# Mutating an antibody Fv against an anti-sigma factor antagonist

The target is an anti-sigma factor antagonist from the Terrabacteria group, or possibly one domain of it: MEVIQSIVQNVNVVRLAGDLDGNTAPGVQAQIMTLTSPNVKMILDMSGVSFMSSAGLRMLLVMYRTIMSQSGKVVLVGLSEDIRDTMLMTGFLDFFTYLETLDDGLKTFSL

The starting binder is an antibody Fv with heavy and light variable domains: VH: DVQLQESGPSLVKPSQTLSLTCSVTGDSKKKQALSWIRKFPGNRLEYMGYVTEDGETEYNPSLKSRISITRDTSKNQYYLDLNSVTTEDTATYYCANFELDYWGQGTLVTVSA VL: DIVLTQSPATLSVTPGNSVSLSCRASQSILRMLHWYQQKSHESPRLLIKYASALESGIPSRFRGRGRGTRFRLSINSVETEDFGMYFCQQGLVLPLTFGGGTKLEIK

Here is the predicted structure of the unmutated complex.
């Protein structure tokens, strides 16, 4: 599991690559938490994520709640069909703005 | 198939450390985080915490000062240490994968003078 | 901590009849509610994941439904092998928590 951070005009773009499961999610959560701040703008690019377990879902929730508690905003991009179906089945998709591509995500922040 | 087996003492005296081992067999290549759960007399289940392959842990806040979950990658074994036990720690202890899909058989630990 | 309240505590049924077990969460857990069966001297067995997804090898007479704070497990035409304890478990917020259980017993 890799976590690649970049910044595009004050938007934190965090790209994940690999499986997001019970082994990897705690480490990813720790890294993402170092990137949160008041009013943070974040895009989580999940186009490199082929598998996500319940551990991954819990990590997304913790990230979401932390960002929202600090008046930030997070958008998901690049969900595979399988991951989208899992998030729909679990009810998680109701919490997130999700879009097909990074470019679509950047447009959400008027970029 | 992955199989999980708990082992350790069945009797522990108050104030001692309860130490258990979970042995993992049959897993070919997939790395798994491992959880510990206990069941008290009266059918109450309590999630205790987990450890990842990289050693990351998260514990139930009710146990945070007393619990340690560790692993030995060379032996494919995971360990539970619970310090300063009392009779209230009498329970059946289970290991399970992170998702709680696969559980060990459980081991009853009695804390008694 | 998220509290899961199961009811009834005990449910007596004649084989062949259908039953429904309830689990209520103290706050929304979306669909992150799982059901386990535990028979005497056995480990918990996962029946249903994410409120309604039946695990492989579990008979189709088991059905789960619900979202948010209210969930049900239904067993259509109870068989003698179905008697035992049933627990719900929330998978949304750490620490993971379990309901107090419903004992399904022969009438």
């Amino acid at each position: 599991m890799e976590v690649i951070q970049s910044i595009v005009q004050n938007v934190n773009v965090v790209r994940l690559a690999g499986d997001l499961d019970g082994n990897t999610a705690p480490g990813v959560q720790a890294q993402i938490m170092t990137l949160t701040s008041p009013n943070v703008k974040m895009i989580l690019d999940m186009s490199g994520v082929s598998f996500m377990s319940s551990a991954g879902l819990r990590m997304l929730l913790v990230m979401y709640r932390t960002i929202m508690s600090q008046s930030g905003k997070v958008v998901l991009v690049g969900l595979s069909e399988d991951i989208r179906d899992t998030m729909l089945m679990t009810g998680f998709l109701d919490f997130f703005t999700y879009l097909e591509t990074l470019d679509d995500g950047l447009k959400t922040f008027s970029l | 198939d992955v199989q999980l087996q708990e082992s350790g003492p069945s009797l522990v005296k108050p104030s001692q450390t309860l130490s258990l081992t979970c042995s993992v067999t049959g897993d070919s290549k997939k790395k798994q985080a491992l959880s510990w759960i206990r069941k008290f007399p009266g059918n109450r289940l309590e999630y205790m915490g987990y450890v990842t392959e990289d050693g990351e842990t998260e514990y139930n806040p009710s146990l945070k000062s007393r619990i340690s979950i560790t692993r030995d990658t060379s032996k494919n074994q995971y360990y539970l240490d619970l310090n300063s036990v009392t009779t209230e720690d009498t329970a059946t202890y289970y290991c399970a994968n992170f998702e709680l899909d696969y559980w060990g058989q459980g081991t009853l630990v009695t804390v008694s003078a | 901590d998220i509290v899961l309240t199961q009811s009834p505590a005990t449910l007596s049924v004649t084989p062949g009849n259908s039953v429904s077990l309830s689990c209520r969460a103290s706050q929304s857990i979306l669909r992150m509610l799982h059901w386990y069966q535990q028979k005497s001297h056995e480990s918990p067995r996962l029946l249903i994941k994410y409120a309604s997804a039946l695990e492989s090898g579990i008979p189709s007479r088991f059905r789960g439904r619900g979202r948010g704070t209210r969930f049900r497990l239904s067993i259509n035409s109870v068989e003698t092998e179905d008697f035992g304890m049933y627990f719900c478990q929330q998978g949304l917020v750490l620490p993971l928590t379990f309901g107090g259980g419903t004992k399904l017993e022969i009438k």

The site on the target includes a loop from Asp21 to Thr24 with nearby Pro26, a mostly helical stretch from Met52 to Arg65, and a largely hydrophobic patch around Met89, Thr90, Phe92 and Phe95. Binder residues carry the prefix H: or L: for the heavy or light chain, and target residues carry none. Numbering is sequential along each chain.

Every structure here, and every verdict on binding, is computed rather than measured. Each design is made from the best one so far, called the parent, and compared with it. The first parent is the starting Fv, which cannot be placed reliably on the target.

## L:p.Arg31Lys

L:Arg31 in CDR-L1, whose contacts are unknown at this stage, becomes lysine. Is this design a stronger or weaker binder than the parent?

Neither: it is predicted to be about on par, and the parent stays. Exchanging one positive side chain for another leaves the placement uncertain.

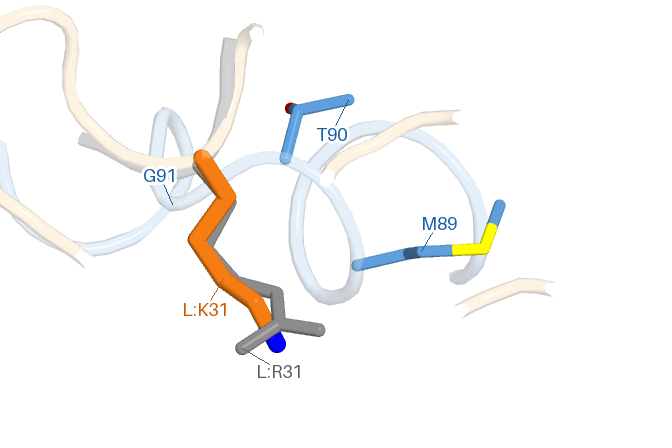
L:p.Arg31Lys is shown with the old side chain in gray, the new one in orange, and target Met89, Thr90 and Gly91 in blue. In every panel, a dashed line is a polar contact in that particular model; the text goes by what most predictions agree on, which may be fewer bonds.

## L:p.Leu30Asn + L:p.Val93Trp

L:Leu30 in CDR-L1 becomes a polar amide, and L:Val93 in CDR-L3 a bulky aromatic. Neither has a known partner. Does the pair improve or worsen binding?

It worsens predicted binding and is dropped. With no trustworthy structure of either complex, contacts cannot explain why.

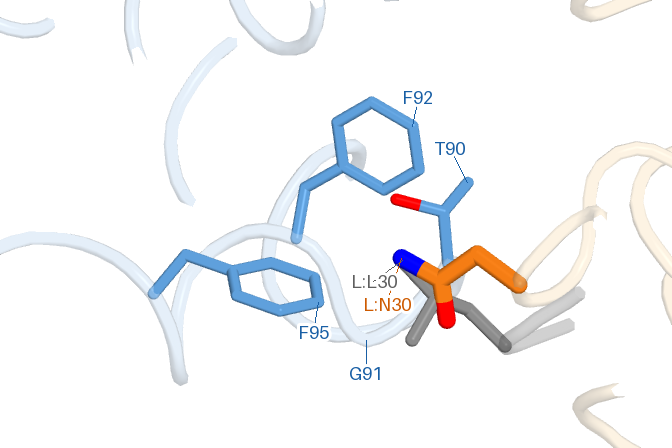
L:p.Leu30Asn is shown with target Thr90, Gly91, Phe92 and Phe95.

## H:p.Glu99Asn + L:p.Tyr50His

H:Glu99 in CDR-H3 gives up its charge, and L:Tyr50 in CDR-L2 takes a smaller ring. Their contacts are likewise unknown. Is this design a stronger binder?

No, it is predicted to be weaker, and the parent stays. Its position on the target remains uncertain, and the two effects cannot be separated.

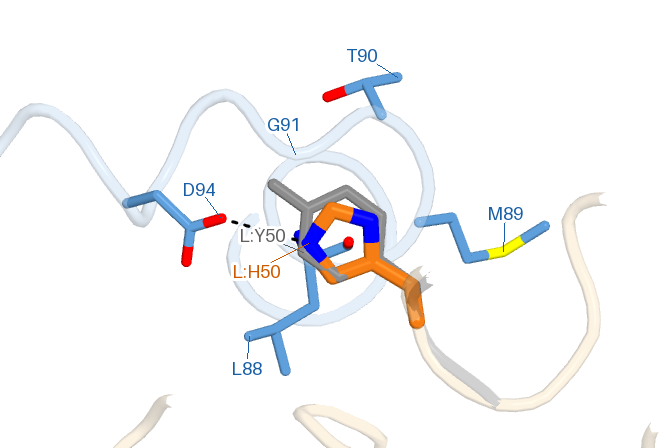
L:p.Tyr50His is shown with target Leu88, Met89, Thr90 and Asp94, with the parent laid onto the new pose.

## H:p.Phe98Leu + L:p.Ala53Pro

Still without known contacts, H:Phe98 in CDR-H3 becomes the smaller leucine, and L:Ala53 in CDR-L2 becomes proline. Does this weaken or strengthen the association?

It greatly strengthens the predicted association, and this design becomes the parent. The Fv now has a credible position, with H:Leu98 against Gly22 and L:Pro53 against Met89. Leucine may fit the target loop more easily, and proline may stiffen its own loop, but this design alone cannot divide the credit.

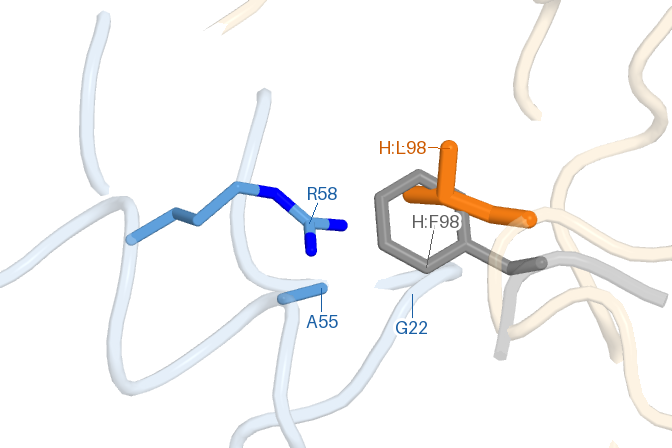
H:p.Phe98Leu is shown with target Gly22, Ala55 and Arg58.

## H:p.Glu99Asp + L:p.Val93Glu

H:Glu99 lies against Ser53 and Ser54, hydrogen bonding to both and to the backbone of Ser54 and Ala55. L:Val93 only grazes Arg58 and Arg65. With the first shortened and the second made acidic, does the design outperform the parent?

Yes, it is predicted to, and both mutations carry forward. H:Asp99 keeps the bonds to the serines and the Ala55 backbone, while L:Glu93 forms a salt bridge with Arg65. Elsewhere, Asn23 gains bonds to the backbones of H:Lys31 and H:Ala33 and loses its bond to that of H:Glu53. The new charge pair is a plausible source of the gain, though neither mutation is tested alone.

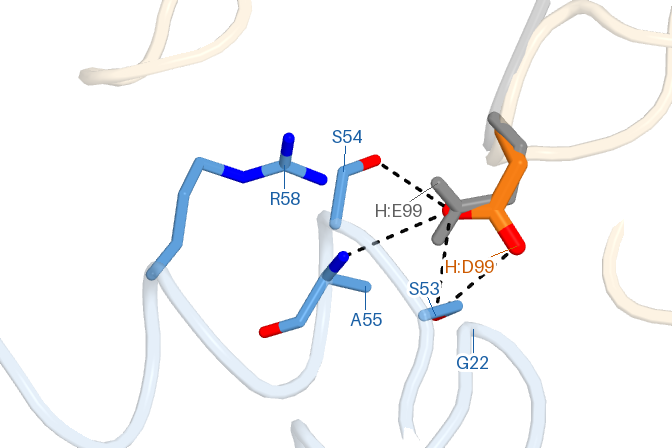
H:p.Glu99Asp is shown with target Gly22, Ser53, Ser54, Ala55 and Arg58.

## L:p.Gly91Ala

L:Gly91 in CDR-L3 hydrogen bonds to Arg58 through its own backbone. Does alanine here improve recognition of the target?

Yes, predicted recognition improves, making this the new parent. L:Ala91 forms the same bond, so the contacts do not explain the gain. Alanine is less flexible than glycine and may help hold the loop in its bound shape.

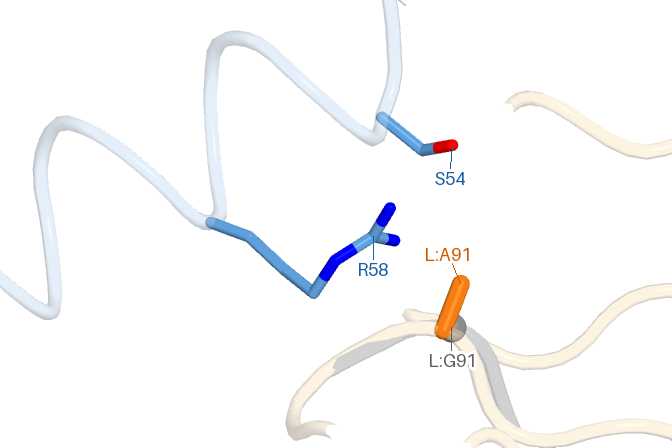
L:p.Gly91Ala is shown with target Ser54 and Arg58.

## L:p.Arg31Phe

L:Arg31 now hydrogen bonds to the Met89 backbone, rests against Thr90, and shares a backbone-to-backbone bond with it. With phenylalanine here, is the design a stronger or weaker binder?

Much weaker, by prediction, so arginine stays. L:Phe31 lies against target Met89, Thr90 and Gly91 and keeps the backbone pairing, but its ring cannot bond to the Met89 backbone. Broader packing apparently fails to replace that polar contact.

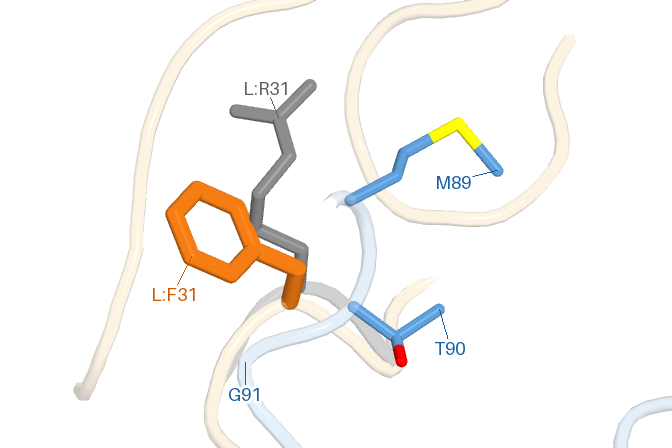
L:p.Arg31Phe is shown with target Met89, Thr90 and Gly91.

## H:p.Ala33Asn

H:Ala33 in CDR-H1 makes only glancing contact with Gly22 and Asn23. Does asparagine improve or worsen binding?

It improves predicted binding and is carried forward. H:Asn33 bonds to the backbone of Gly22 and Asn23, settles against Asn23, and also bonds to it through its own backbone. In addition, H:Gln32 gains a bond to Asn23, and L:Arg31 comes to rest on Met89. An amide can both donate and accept hydrogen bonds, which probably suits this exposed loop backbone.

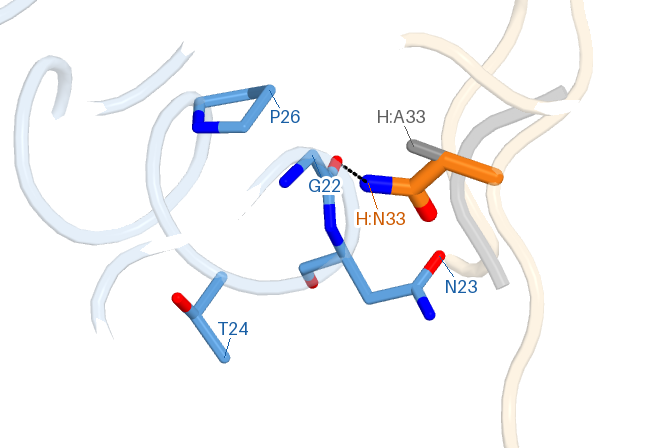
H:p.Ala33Asn is shown with target Gly22, Asn23, Thr24 and Pro26.

## H:p.Leu98Gly

H:Leu98 sits against Gly22 and Pro26. Does removing its side chain weaken or strengthen the association?

It sharply weakens the modelled association, and leucine stays. H:Gly98 has no lasting contact with the target. The neighbors also rearrange: H:Lys31, H:Gln32 and the H:Asn33 backbone lose bonds to Asn23, while H:Thr52 and H:Glu53 pick up contacts with it and H:Asn33 meets Gly22. The likely costs are an unfilled space and a looser CDR-H3.

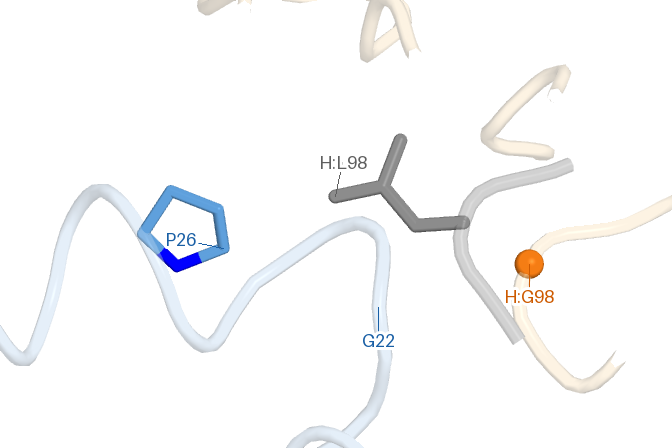
H:p.Leu98Gly is shown with target Gly22 and Pro26.

## H:p.Ser28Pro + H:p.Lys31Glu

In CDR-H1, H:Ser28 has no consistent partner, and H:Lys31 bonds to Asn23 through its backbone. With a proline and a reversed charge, does the design outperform the parent?

No, they are predicted to perform alike, and the parent stays. H:Pro28 remains out of contact, and H:Glu31 keeps the backbone bond, which needs no particular charge. The bond from H:Gln32 to Asn23 disappears at no evident cost.

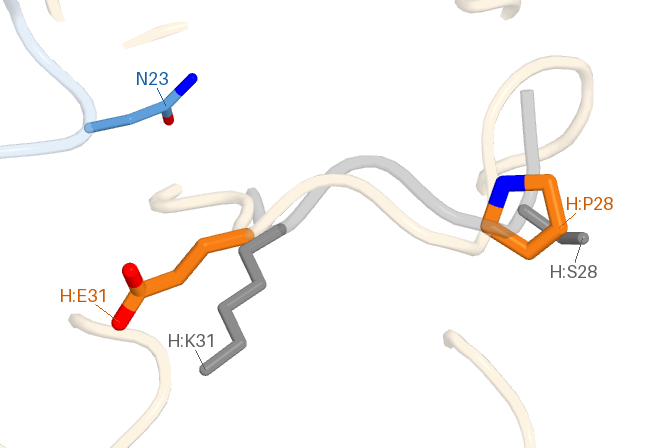
H:p.Ser28Pro + H:p.Lys31Glu is shown with target Asn23.

## H:p.Leu98Phe

H:Leu98, in contact with Gly22 and Pro26, returns to the starting phenylalanine. Is this design a stronger binder?

No, it is predicted to be far weaker and is dropped. The ring touches Gly22, Pro26 and also Ala55, but H:Tyr50 loses Pro26 and H:Gln32 loses its bond to Asn23. Phenylalanine may be too bulky to let its neighbors settle. This single reversal suggests that leucine contributed to the gain it earlier shared with L:Pro53.

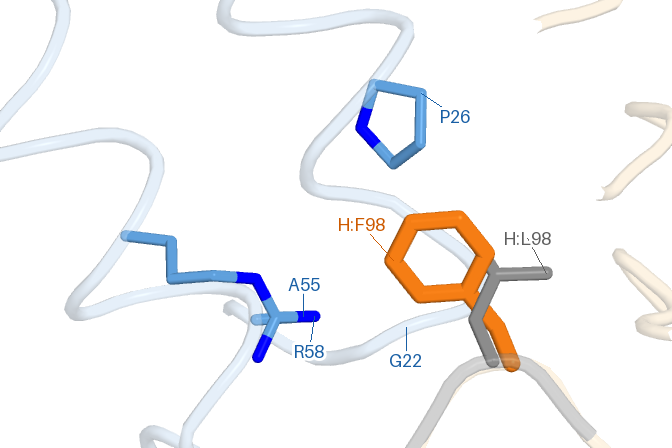
H:p.Leu98Phe is shown with target Gly22, Pro26, Ala55 and Arg58.

## H:p.Thr52Tyr + L:p.Glu93Tyr

H:Thr52 in CDR-H2 leans on Pro26, and L:Glu93 makes the salt bridge with Arg65. Does tyrosine at both positions improve recognition?

No, predicted recognition becomes far worse, and the parent stays. The Fv can no longer be placed reliably. Losing the charge pair or crowding Pro26 could each be responsible.

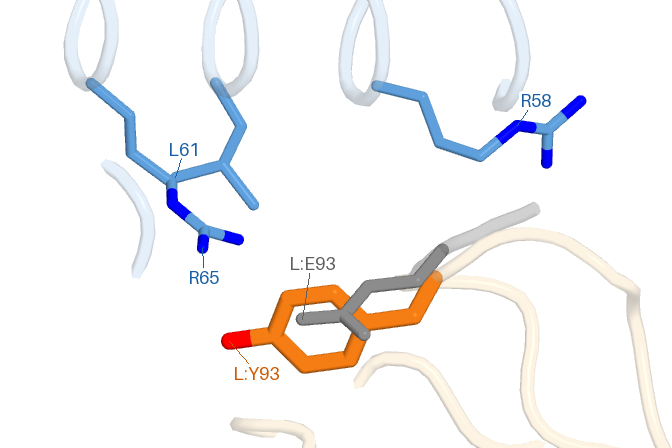
L:p.Glu93Tyr is shown with target Arg58, Leu61 and Arg65.

## H:p.Leu98Val

H:Leu98, against Gly22 and Pro26, becomes the shorter valine. Is this design a stronger or weaker binder than the parent?

Neither: predicted binding is about the same, and leucine stays. H:Val98 keeps Gly22 but no longer reaches Pro26, so that contact seems dispensable. Taken with glycine and phenylalanine, this suggests that the position needs a medium-sized aliphatic side chain.

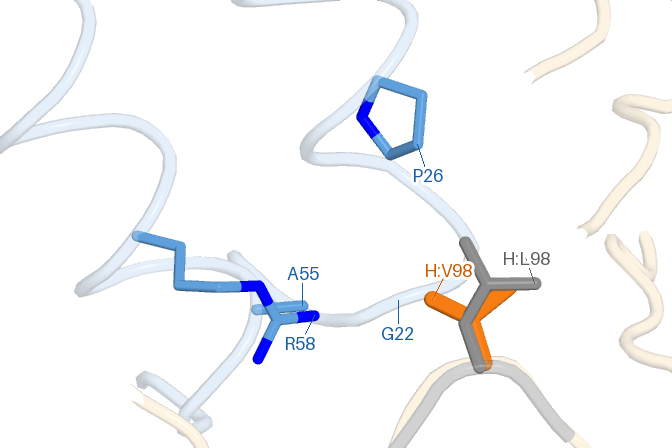
H:p.Leu98Val is shown with target Gly22, Pro26, Ala55 and Arg58.

## H:p.Lys31Gln

H:Lys31 engages Asn23 only through its own backbone. Does neutral glutamine improve or worsen binding?

Neither; the prediction looks neutral, and lysine stays. H:Gln31 keeps that bond and adds a side-chain bond to the Asn23 backbone. A hydrogen bond may gain little if it merely replaces one with water.

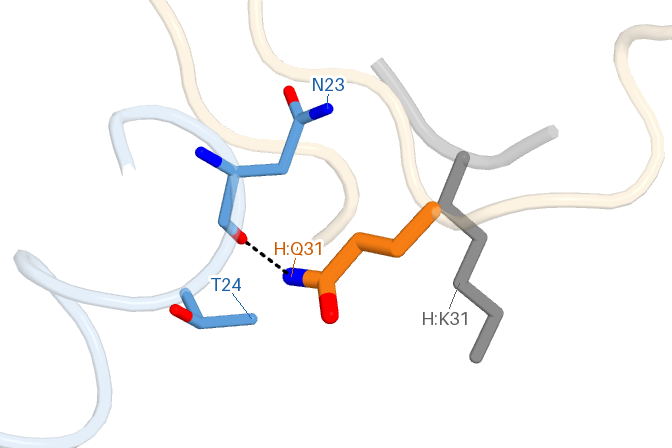
H:p.Lys31Gln is shown with target Asn23 and Thr24.

## H:p.Glu56Lys + L:p.Leu94Ser

H:Glu56 in CDR-H2 has no stable contact, and L:Leu94 in CDR-L3 just brushes Arg58. With the first reversed in charge and the second made small and polar, is the design a stronger binder?

No, it is expected to bind about as well, and the parent stays. H:Lys56 skims target Ala30, while L:Ser94 falls out of contact. Both positions appear peripheral.

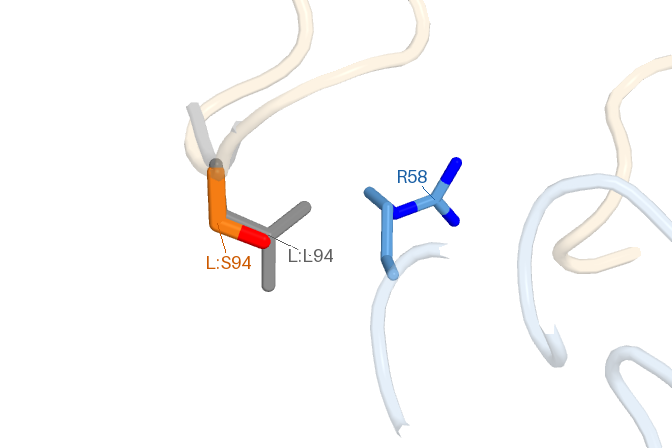
L:p.Leu94Ser is shown with target Arg58.

## L:p.Tyr50Asn

L:Tyr50 nestles among Ser54, Leu57, Thr86, Met89 and Thr90 and hydrogen bonds to the Ser54 backbone. Does asparagine weaken or strengthen the association?

It greatly weakens the predicted association and is dropped. L:Asn50 reaches only Thr90. Elsewhere, L:Arg31 no longer rests on Met89, and H:Gln32 loses its bond to Asn23. Tyrosine seems to bridge two target helices, which a short amide cannot do. The earlier loss with histidine here fits this view, although that design carries a second mutation.

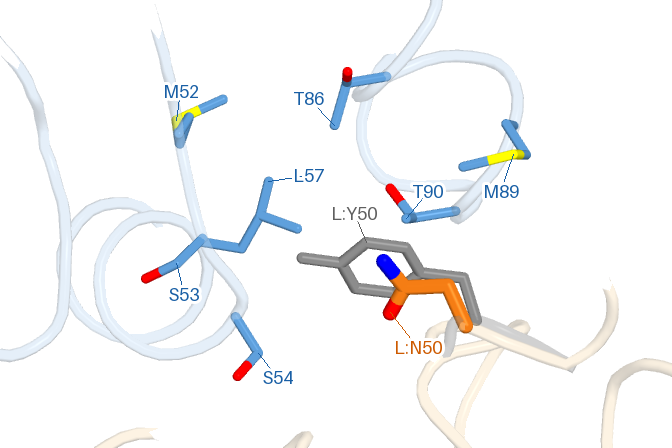
L:p.Tyr50Asn is shown with target Ser54, Leu57, Thr86, Met89 and Thr90.

## L:p.Arg31Ile + L:p.Leu96Gly

L:Arg31 touches and hydrogen bonds to Met89 and Thr90, while L:Leu96 in CDR-L3 lies against Arg58. Do isoleucine and glycine in their places improve recognition?

No, computed recognition is far worse, and the parent stays. No dependable bound arrangement emerges. Isoleucine cannot make arginine's side-chain bond, and glycine offers Arg58 no side chain to rest on, so either or both may be the cause.

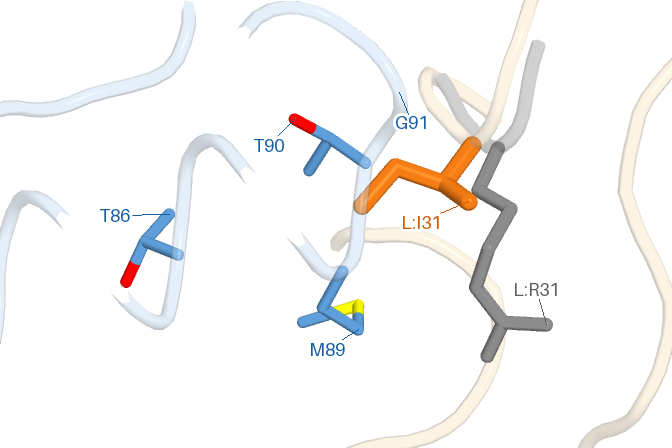
L:p.Arg31Ile is shown with target Thr86, Met89, Thr90 and Gly91, with the design laid onto the parent's pose.

## What the predictions favor

The best design overall carries H:p.Ala33Asn + H:p.Phe98Leu + H:p.Glu99Asp + L:p.Ala53Pro + L:p.Gly91Ala + L:p.Val93Glu. Its interface is modelled with confidence, and it is predicted to bind far better than the starting Fv.

Its sequence is: VH: DVQLQESGPSLVKPSQTLSLTCSVTGDSKKKQNLSWIRKFPGNRLEYMGYVTEDGETEYNPSLKSRISITRDTSKNQYYLDLNSVTTEDTATYYCANLDLDYWGQGTLVTVSA VL: DIVLTQSPATLSVTPGNSVSLSCRASQSILRMLHWYQQKSHESPRLLIKYASPLESGIPSRFRGRGRGTRFRLSINSVETEDFGMYFCQQALELPLTFGGGTKLEIK

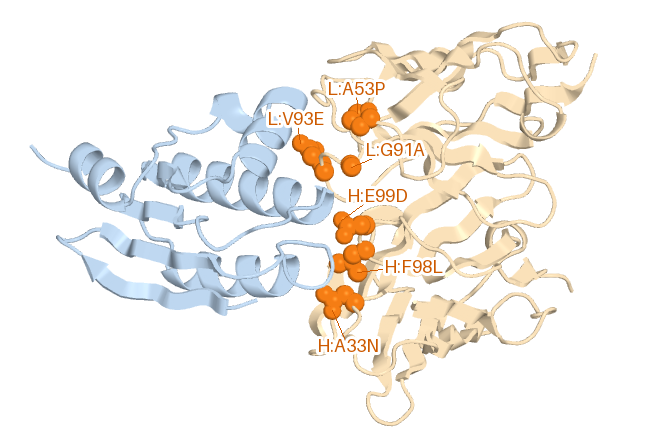
The final complex is shown with the target in pale blue, the binder in pale orange, and the side chains that differ from the start as orange spheres.

On the heavy chain, the predictions favor a small amide, H:Asn33, to bond with the backbone of Gly22 and Asn23, and a medium aliphatic residue, H:Leu98 or H:Val98, beside Gly22. H:Asp99 supplies hydrogen bonds to Ser53 and Ser54, though its benefit is seen only together with L:Glu93, the acid facing Arg65.

On the light chain, they favor the large aromatic L:Tyr50 between the helices, a long hydrogen-bond donor such as L:Arg31 at the Met89 backbone, and L:Ala91 over glycine next to Arg58. L:Leu30, L:Met32, L:Pro53 and L:Leu92 cover the hydrophobic surface around Leu57, Leu61, Met89, Phe92 and Phe95, and L:Leu96 supports Arg58, but none of these is tested alone.

The predictions disfavor glycine or phenylalanine in place of H:Leu98, a short side chain in place of L:Tyr50, and a hydrophobic one in place of L:Arg31. The changes tried at H:Ser28, H:Lys31, H:Glu56 and L:Leu94 make little difference. Extra contacts alone do not ensure better predicted binding: this target appears to want side chains that fit the available space and satisfy its exposed backbone.